# A minibinder for an OsmC-like protein

Target, an OsmC-like protein from Bacillales: MAHLKTVWNGSTKGNGTITGDKMDTPIAIPTVSGGSGDGANPTDLLAASAASCYAMTLIALTAARNLPVIGLVMTTEAVNSKDKGLKIIHYPEVSLPESATEEEIKFVERAFNTADMGCHIGNLLKRADAEIKIEGKISLE

Starting binder, 74 residues: SDEFDPEEIEDMFEAFEDVIEKFPDDNSEFAEEAKRALAEFIKLAEDGDDNYEELAEIFDRVQDIFQEFMRDFI

Predicted complex (target, then binder):
Amino acid sequence: MAHLKTVWNGSTKGNGTITGDKMDTPIAIPTVSGGSGDGANPTDLLAASAASCYAMTLIALTAARNLPVIGLVMTTEAVNSKDKGLKIIHYPEVSLPESATEEEIKFVERAFNTADMGCHIGNLLKRADAEIKIEGKISLE
Amino acid sequence: SDEFDPEEIEDMFEAFEDVIEKFPDDNSEFAEEAKRALAEFIKLAEDGDDNYEELAEIFDRVQDIFQEFMRDFI
Repeated sequence: MAHLKTVWNGSTKGNGTITGDKMDTPIAIPTVSGGSGDGANPTDLLAASAASCYAMTLIALTAARNLPVIGLVMTTEAVNSKDKGLKIIHYPEVSLPESATEEEIKFVERAFNTADMGCHIGNLLKRADAEIKIEGKISLE
Repeated sequence: SDEFDPEEIEDMFEAFEDVIEKFPDDNSEFAEEAKRALAEFIKLAEDGDDNYEELAEIFDRVQDIFQEFMRDFI
């Protein structure tokens, strides 16, 4: 069960926090809306939720096949606008050793889409008409 | 592409099945259901008929199994 406490200090230019057992996140209204900008806004928090779900799903897929993943670095872009709605793009970059086989590389290439299929937060957002795209990349070290 | 690629979808189902089998907790029913759905998908895809509606229904069922497992796992 998630148990969160939200605290807000001041007016719209003020600052807040969301705290829980495993979370401590500053929140603020964006500067474009007249806020301080000194914290995450609601779209940032939705993007973080989608990103963590996707990344963990991708890691589970590679771990199940015992792939020699050196690391995962991912950026996520999110826009929530009147004309486009919620749009999220994940840019996962999986690092494999130079000795990685063609089979292992091919598996990761497909796993970028398989993780999107299994991402429960992403699928929840898609049911709310969000658009989610994956732009995967593999690096050999 | 717009094209339905049964081989690509089969590989996705097998990767998901590997996750369920490697990280079991009380999820043996997910693994059994996923295996049955994969077998049904392969059989329909091999028939070569215009059964795209049935294949899409199986895909949606497997996606639901996968995401429900991941919701409980992570």

The site is mostly helical. One side of it presents the target's T57, A60, L61 and A64, and the other presents F107, T114, M117 and G118, with R65, R110 and H120 around them. The binder meets this surface mainly through helices 1 and 3.

All structures and binding effects here are inferred by computation, not observed. Each candidate carries several replacements in the binder and is compared with the reference, the best design so far, which is initially the starting binder.

## The hydrophobic centre

Candidate 1 replaces M to N at position 12, F to S at 23 and F to S at 66, and computed binding drops sharply. The binder's M12 and F66 originally share the target's T114 and M117, while F23 covers its A60, A63 and A64. Small polar side chains probably cannot cover these surfaces, and no reliable pose emerges.

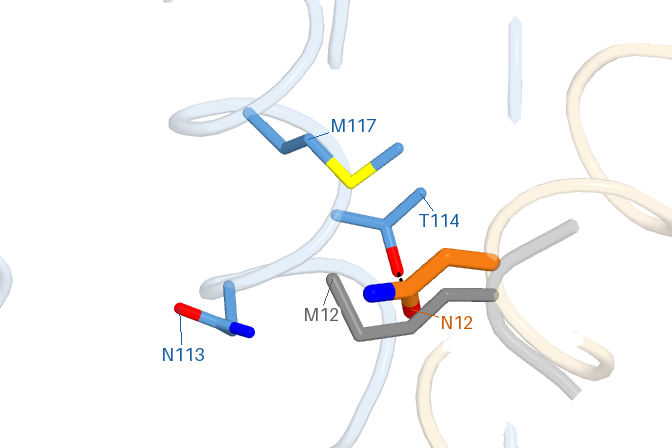
M to N at binder position 12 near target N113, T114 and M117, with the old side chain gray, the new one orange and target residues blue. Only one of the repeated predictions is pictured each time, with dashes for its possible hydrogen bonds; only those that persist from model to model count as bonds in the text.

With F to W at positions 13 and 16 and V to A at 19, candidate 2 scores far below the reference. Its placement is uncertain. Alanine may leave a gap where the binder's V19 meets target A60, L61 and A64, or the tryptophans may be too bulky.

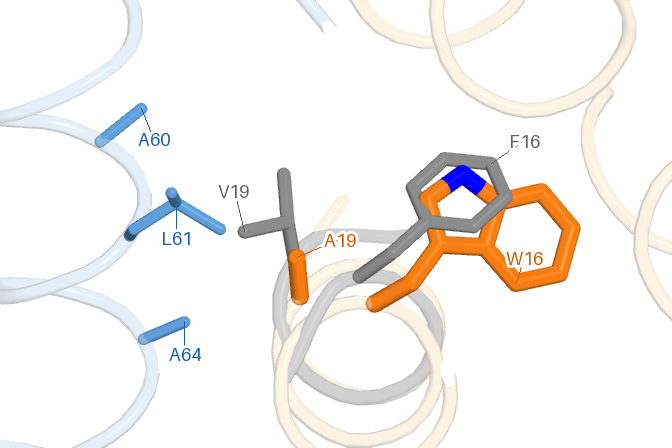
V to A at position 19 and F to W at 16, with target A60, L61 and A64.

Candidate 3 combines F to Y at position 13, E to D at 14, F to L at 23 and M to F at 70, and is a much poorer predicted binder. No dependable pose is available to explain why. Leucine may cover the target's alanines less fully, and a rigid ring may fit target T57 less well than flexible methionine.

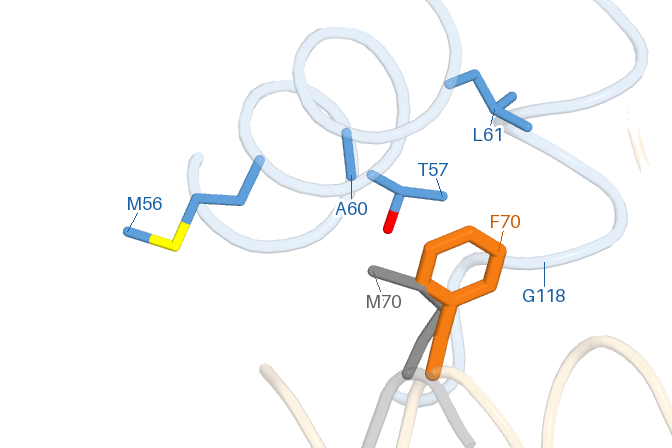
M to F at position 70, with target M56, T57, A60, L61 and G118.

## Helix 1 and the surface around target A64

In candidate 4, E to I at position 8, K to Y at 22 and F to W at 23 bring computed binding down. The binder's Y22 still rests on target A63 and A64 but lacks the lysine's hydrogen bonds to N66 and the A63 backbone. Its W23 retains only target A60, so larger rings apparently do not improve coverage here.

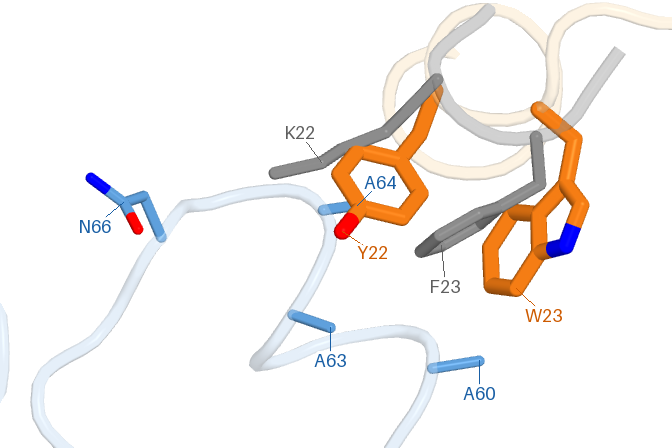
K to Y at position 22 and F to W at 23, with target A60, A63, A64 and N66.

Candidate 5, with E to T at position 14, A to F at 15 and Q to R at 63, is predicted to destabilize the complex greatly. The binder's F15 lies against target A60, L61 and A64, whereas the alanine faces F107. Its R63 lacks the glutamine's hydrogen bonds to target N123 and the M117 backbone. New polar contacts from binder E7 and E8 seem not to compensate.

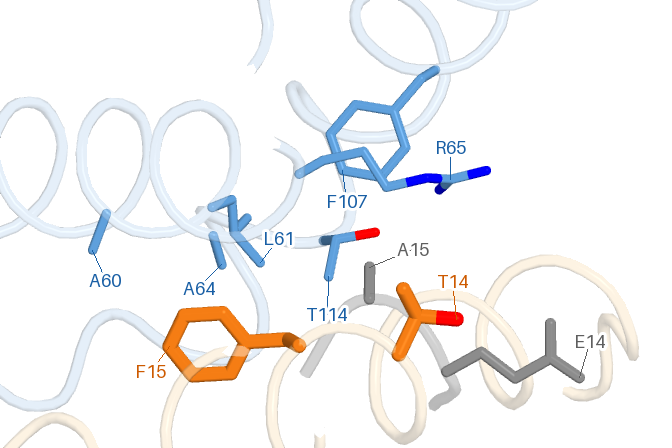
A to F at position 15 and E to T at 14, with target A60, L61, A64, R65, F107 and T114.

V to F at position 19, K to Y at 22 and Q to Y at 67 put candidate 6 far below the reference. It cannot be placed reliably. The rings may crowd the interface, and they displace the side chains that hydrogen-bond to target N66 and N123.

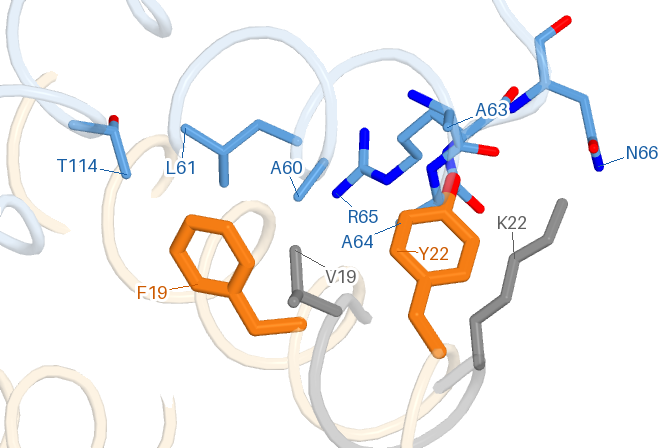
K to Y at position 22 and V to F at 19, laid onto the earlier pose, with target A60, L61, A63, A64, R65, N66 and T114.

## The surfaces around target T114 and G118

Candidate 7 has A to M at position 15, S to P at 28 and Q to V at 67, and computed binding goes up. The binder's M15 extends beyond target F107 to R110 and T114, plausibly filling space that alanine leaves empty. Its V67 keeps target G118 and H120 but gives up the hydrogen bond to N123, while P28 has no lasting target contact. All three replacements carry forward in the new reference.

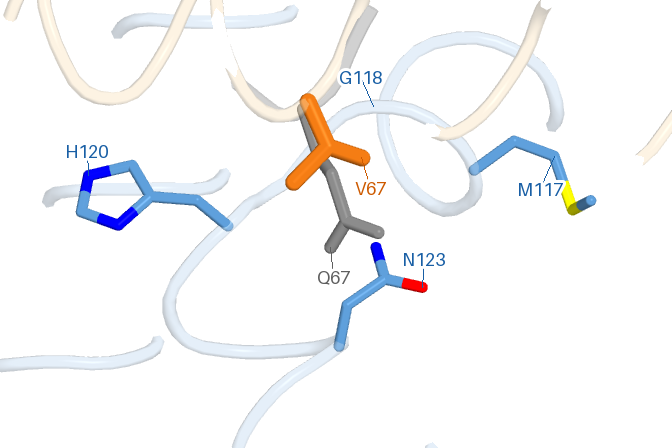
Q to V at position 67, with target M117, G118, H120 and N123.

Candidate 8 makes M to L at position 15, V to M at 19 and F to T at 66, and scores far lower. No trustworthy pose results. Threonine is probably too small to span target T57, L61 and G118 as the ring does, though the other replacements may also contribute.

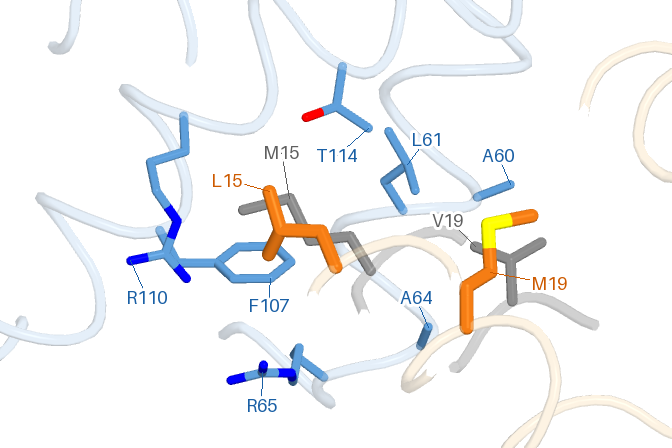
M to L at position 15 and V to M at 19, with target A60, L61, A64, R65, F107, R110 and T114.

For candidate 9, D to Y at position 18, F to Y at 66 and V to L at 67 send computed binding steeply down. The pose is unresolved. The binder's Y18 cannot keep the salt bridge to target R65, and its Y66 may bring a hydroxyl into a largely nonpolar spot.

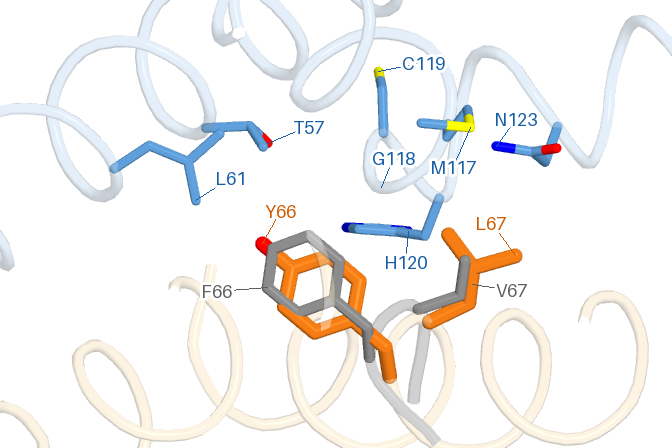
V to L at position 67 and F to Y at 66, with target T57, L61, M117, G118, C119, H120 and N123.

## The binder's C-terminus and the periphery

Candidate 10 carries Q to H at position 63, F to M at 66, R to A at 71 and I to Q at 74, and is a poorer predicted binder. The binder's H63 and A71 preserve the old contacts, and Q74 adds hydrogen bonds to target T57 and the G118 and H120 backbone. Its M66, however, has no persistent target contact, which may outweigh those gains.

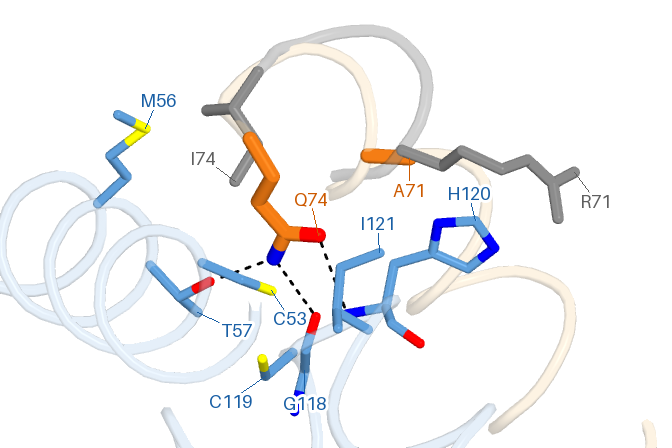
I to Q at position 74 and R to A at 71, with target C53, M56, T57, G118, C119, H120 and I121.

Computed binding is about level in candidate 11, which has E to K at position 8, E to P at 14 and F to M at 73. The binder's K8 reaches target M117, while positions 14 and 73 still only graze the target. Gains and losses elsewhere may cancel, and candidate 7 remains the reference.

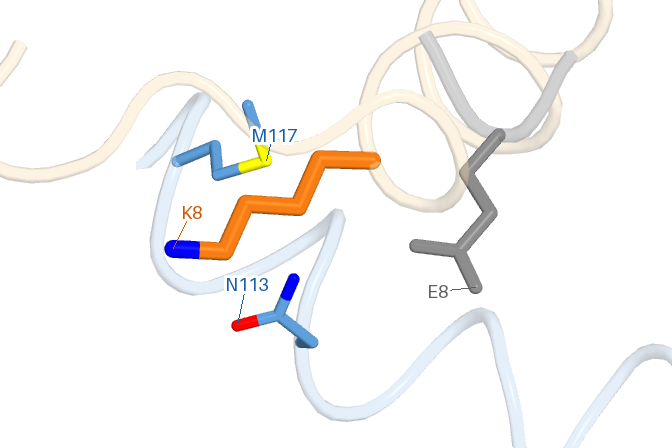
E to K at position 8, the old binder laid onto the new pose, with target N113 and M117.

Candidate 12 brings F to V at position 13, D to S at 25, R to A at 71 and I to Q at 74, and is predicted to stabilize the complex. Positions 13 and 25 make no sustained target contact, and the binder's A71 still meets target H120. Like isoleucine, its Q74 lies against target C53 and M56, but the amide also hydrogen-bonds to T57, H120 and the C53 backbone.

This becomes the reference. It shares the replacements at 71 and 74 with candidate 10, which suggests that the earlier loss stems from position 66 or 63.

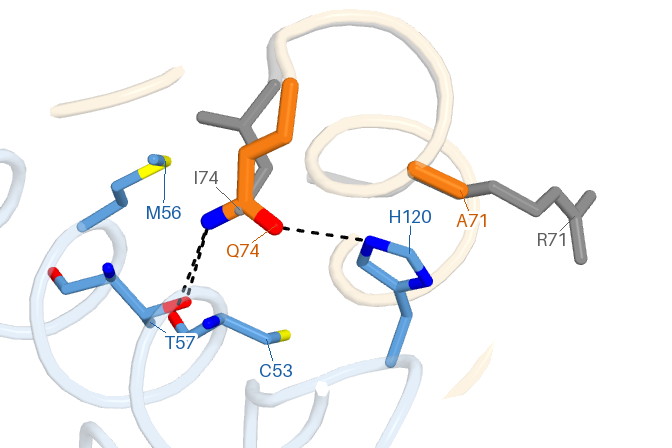
I to Q at position 74 and R to A at 71, with target C53, M56, T57 and H120.

With F to I at position 30, I to V at 58 and F to L at 73, candidate 13 scores above the reference and takes its place. None of the new side chains holds a target contact, so any effect is probably indirect. Elsewhere, the binder's F4 gains target M117 and its E8 hydrogen-bonds to N113, although F16 loses touch with target T114 and V19 with A60.

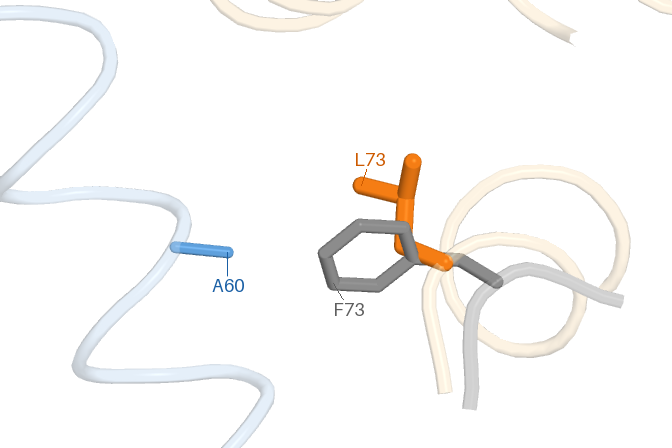
F to L at position 73, with target A60.

## Helix 1 and the two ends of the binder

Candidate 14 replaces M to Y at position 15, K to I at 22 and Q to F at 74, and computed binding falls a long way. The pose shifts, with the binder's Y15 facing target T114 and M117 and leaving the L61, F107, R110 and A111 that methionine reaches. The nonpolar I22 and F74 also forfeit hydrogen bonds to target N66, T57 and H120.

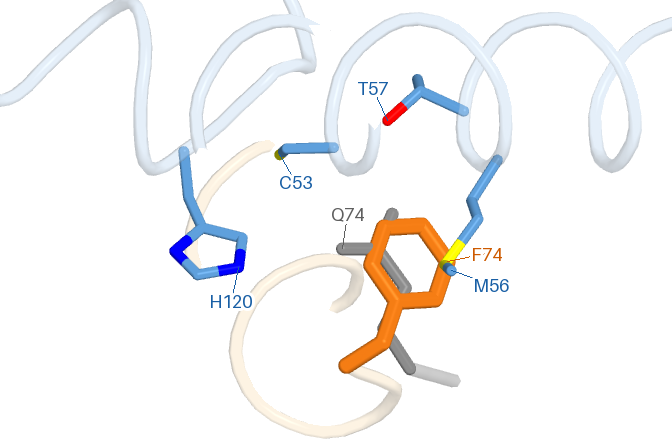
Q to F at position 74, with target C53, M56, T57 and H120.

M to A at position 12, E to D at 14, M to L at 15 and A to V at 71 make candidate 15 a far poorer predicted binder. Its placement is unreliable. Shorter side chains may fail to fill the space around target T114, and aspartate may fall short of the salt bridges that binder E14 now makes with target R65 and R110.

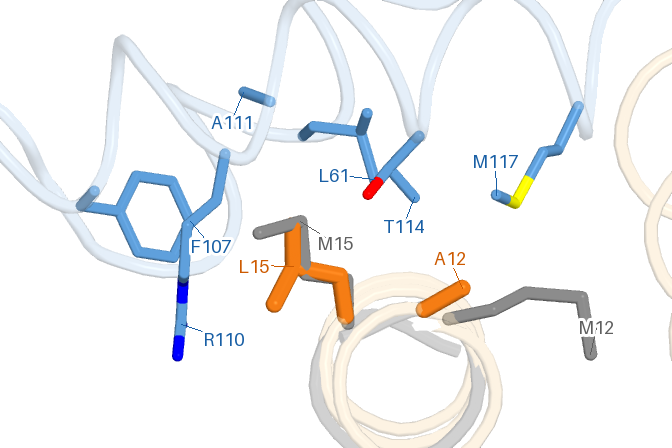
M to L at position 15 and M to A at 12, with target L61, F107, R110, A111, T114 and M117.

Candidate 16, with F to Y at position 4, F to L at 23 and A to V at 71, scores far below the reference. The binder's Y4 and V71 keep their partners, but L23 retains only target A60, losing A63 and A64. That loss may matter, along with broken polar links from binder E8 to target N113 and from binder E14 to target R65.

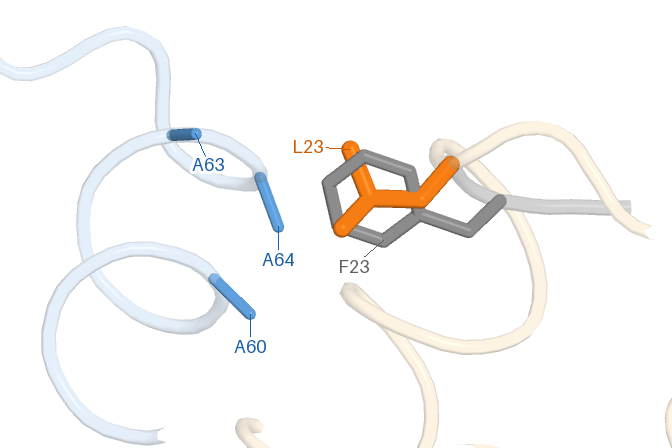
F to L at position 23, with target A60, A63 and A64.

## The resulting design

Candidate 13 is the best overall, a far better predicted binder than the start, with a confidently modelled interface.

Its sequence: SDEFDPEEIEDMVEMFEDVIEKFPSDNPEIAEEAKRALAEFIKLAEDGDDNYEELAEVFDRVQDIFVEFMADLQ

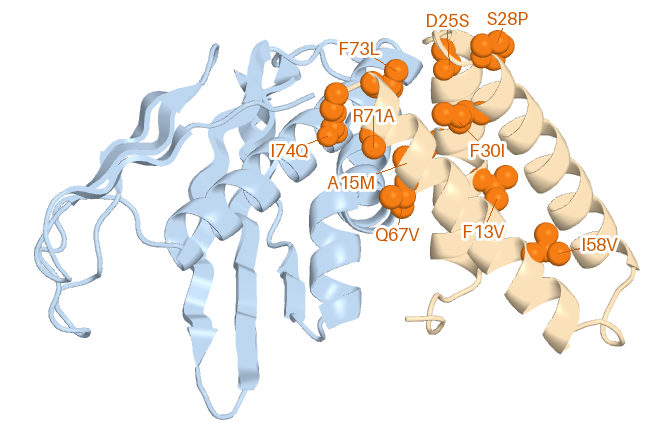
The whole final complex, target pale blue and binder pale orange, with side chains that differ from the start as orange spheres.

## What this target wants

The predictions favor a closely fitted hydrophobic centre. On the binder, that means F66 over target L61, T114, M117 and G118, and F23 across the target's A60, A63 and A64. Methionine suits binder position 12 by target M117, position 15 between target L61 and F107, and position 70 by target T57. Compact side chains serve at binder positions 19, 67 and 71.

Around this centre they favor polar partners. Binder D11, E14 and D18 pair with target R65 and R110, and D64 pairs with target R127. Hydrogen bonds run from binder K22 to target N66, from Q63 to the target's M117 backbone, and from Q74 to target T57 and H120.

The predictions argue against replacing F23 or F66, shortening the methionines, putting rings at positions 15 or 19, and removing the hydrogen-bonding groups at 22 and 74. Since no replacement is tested alone, these preferences are inferred from combinations.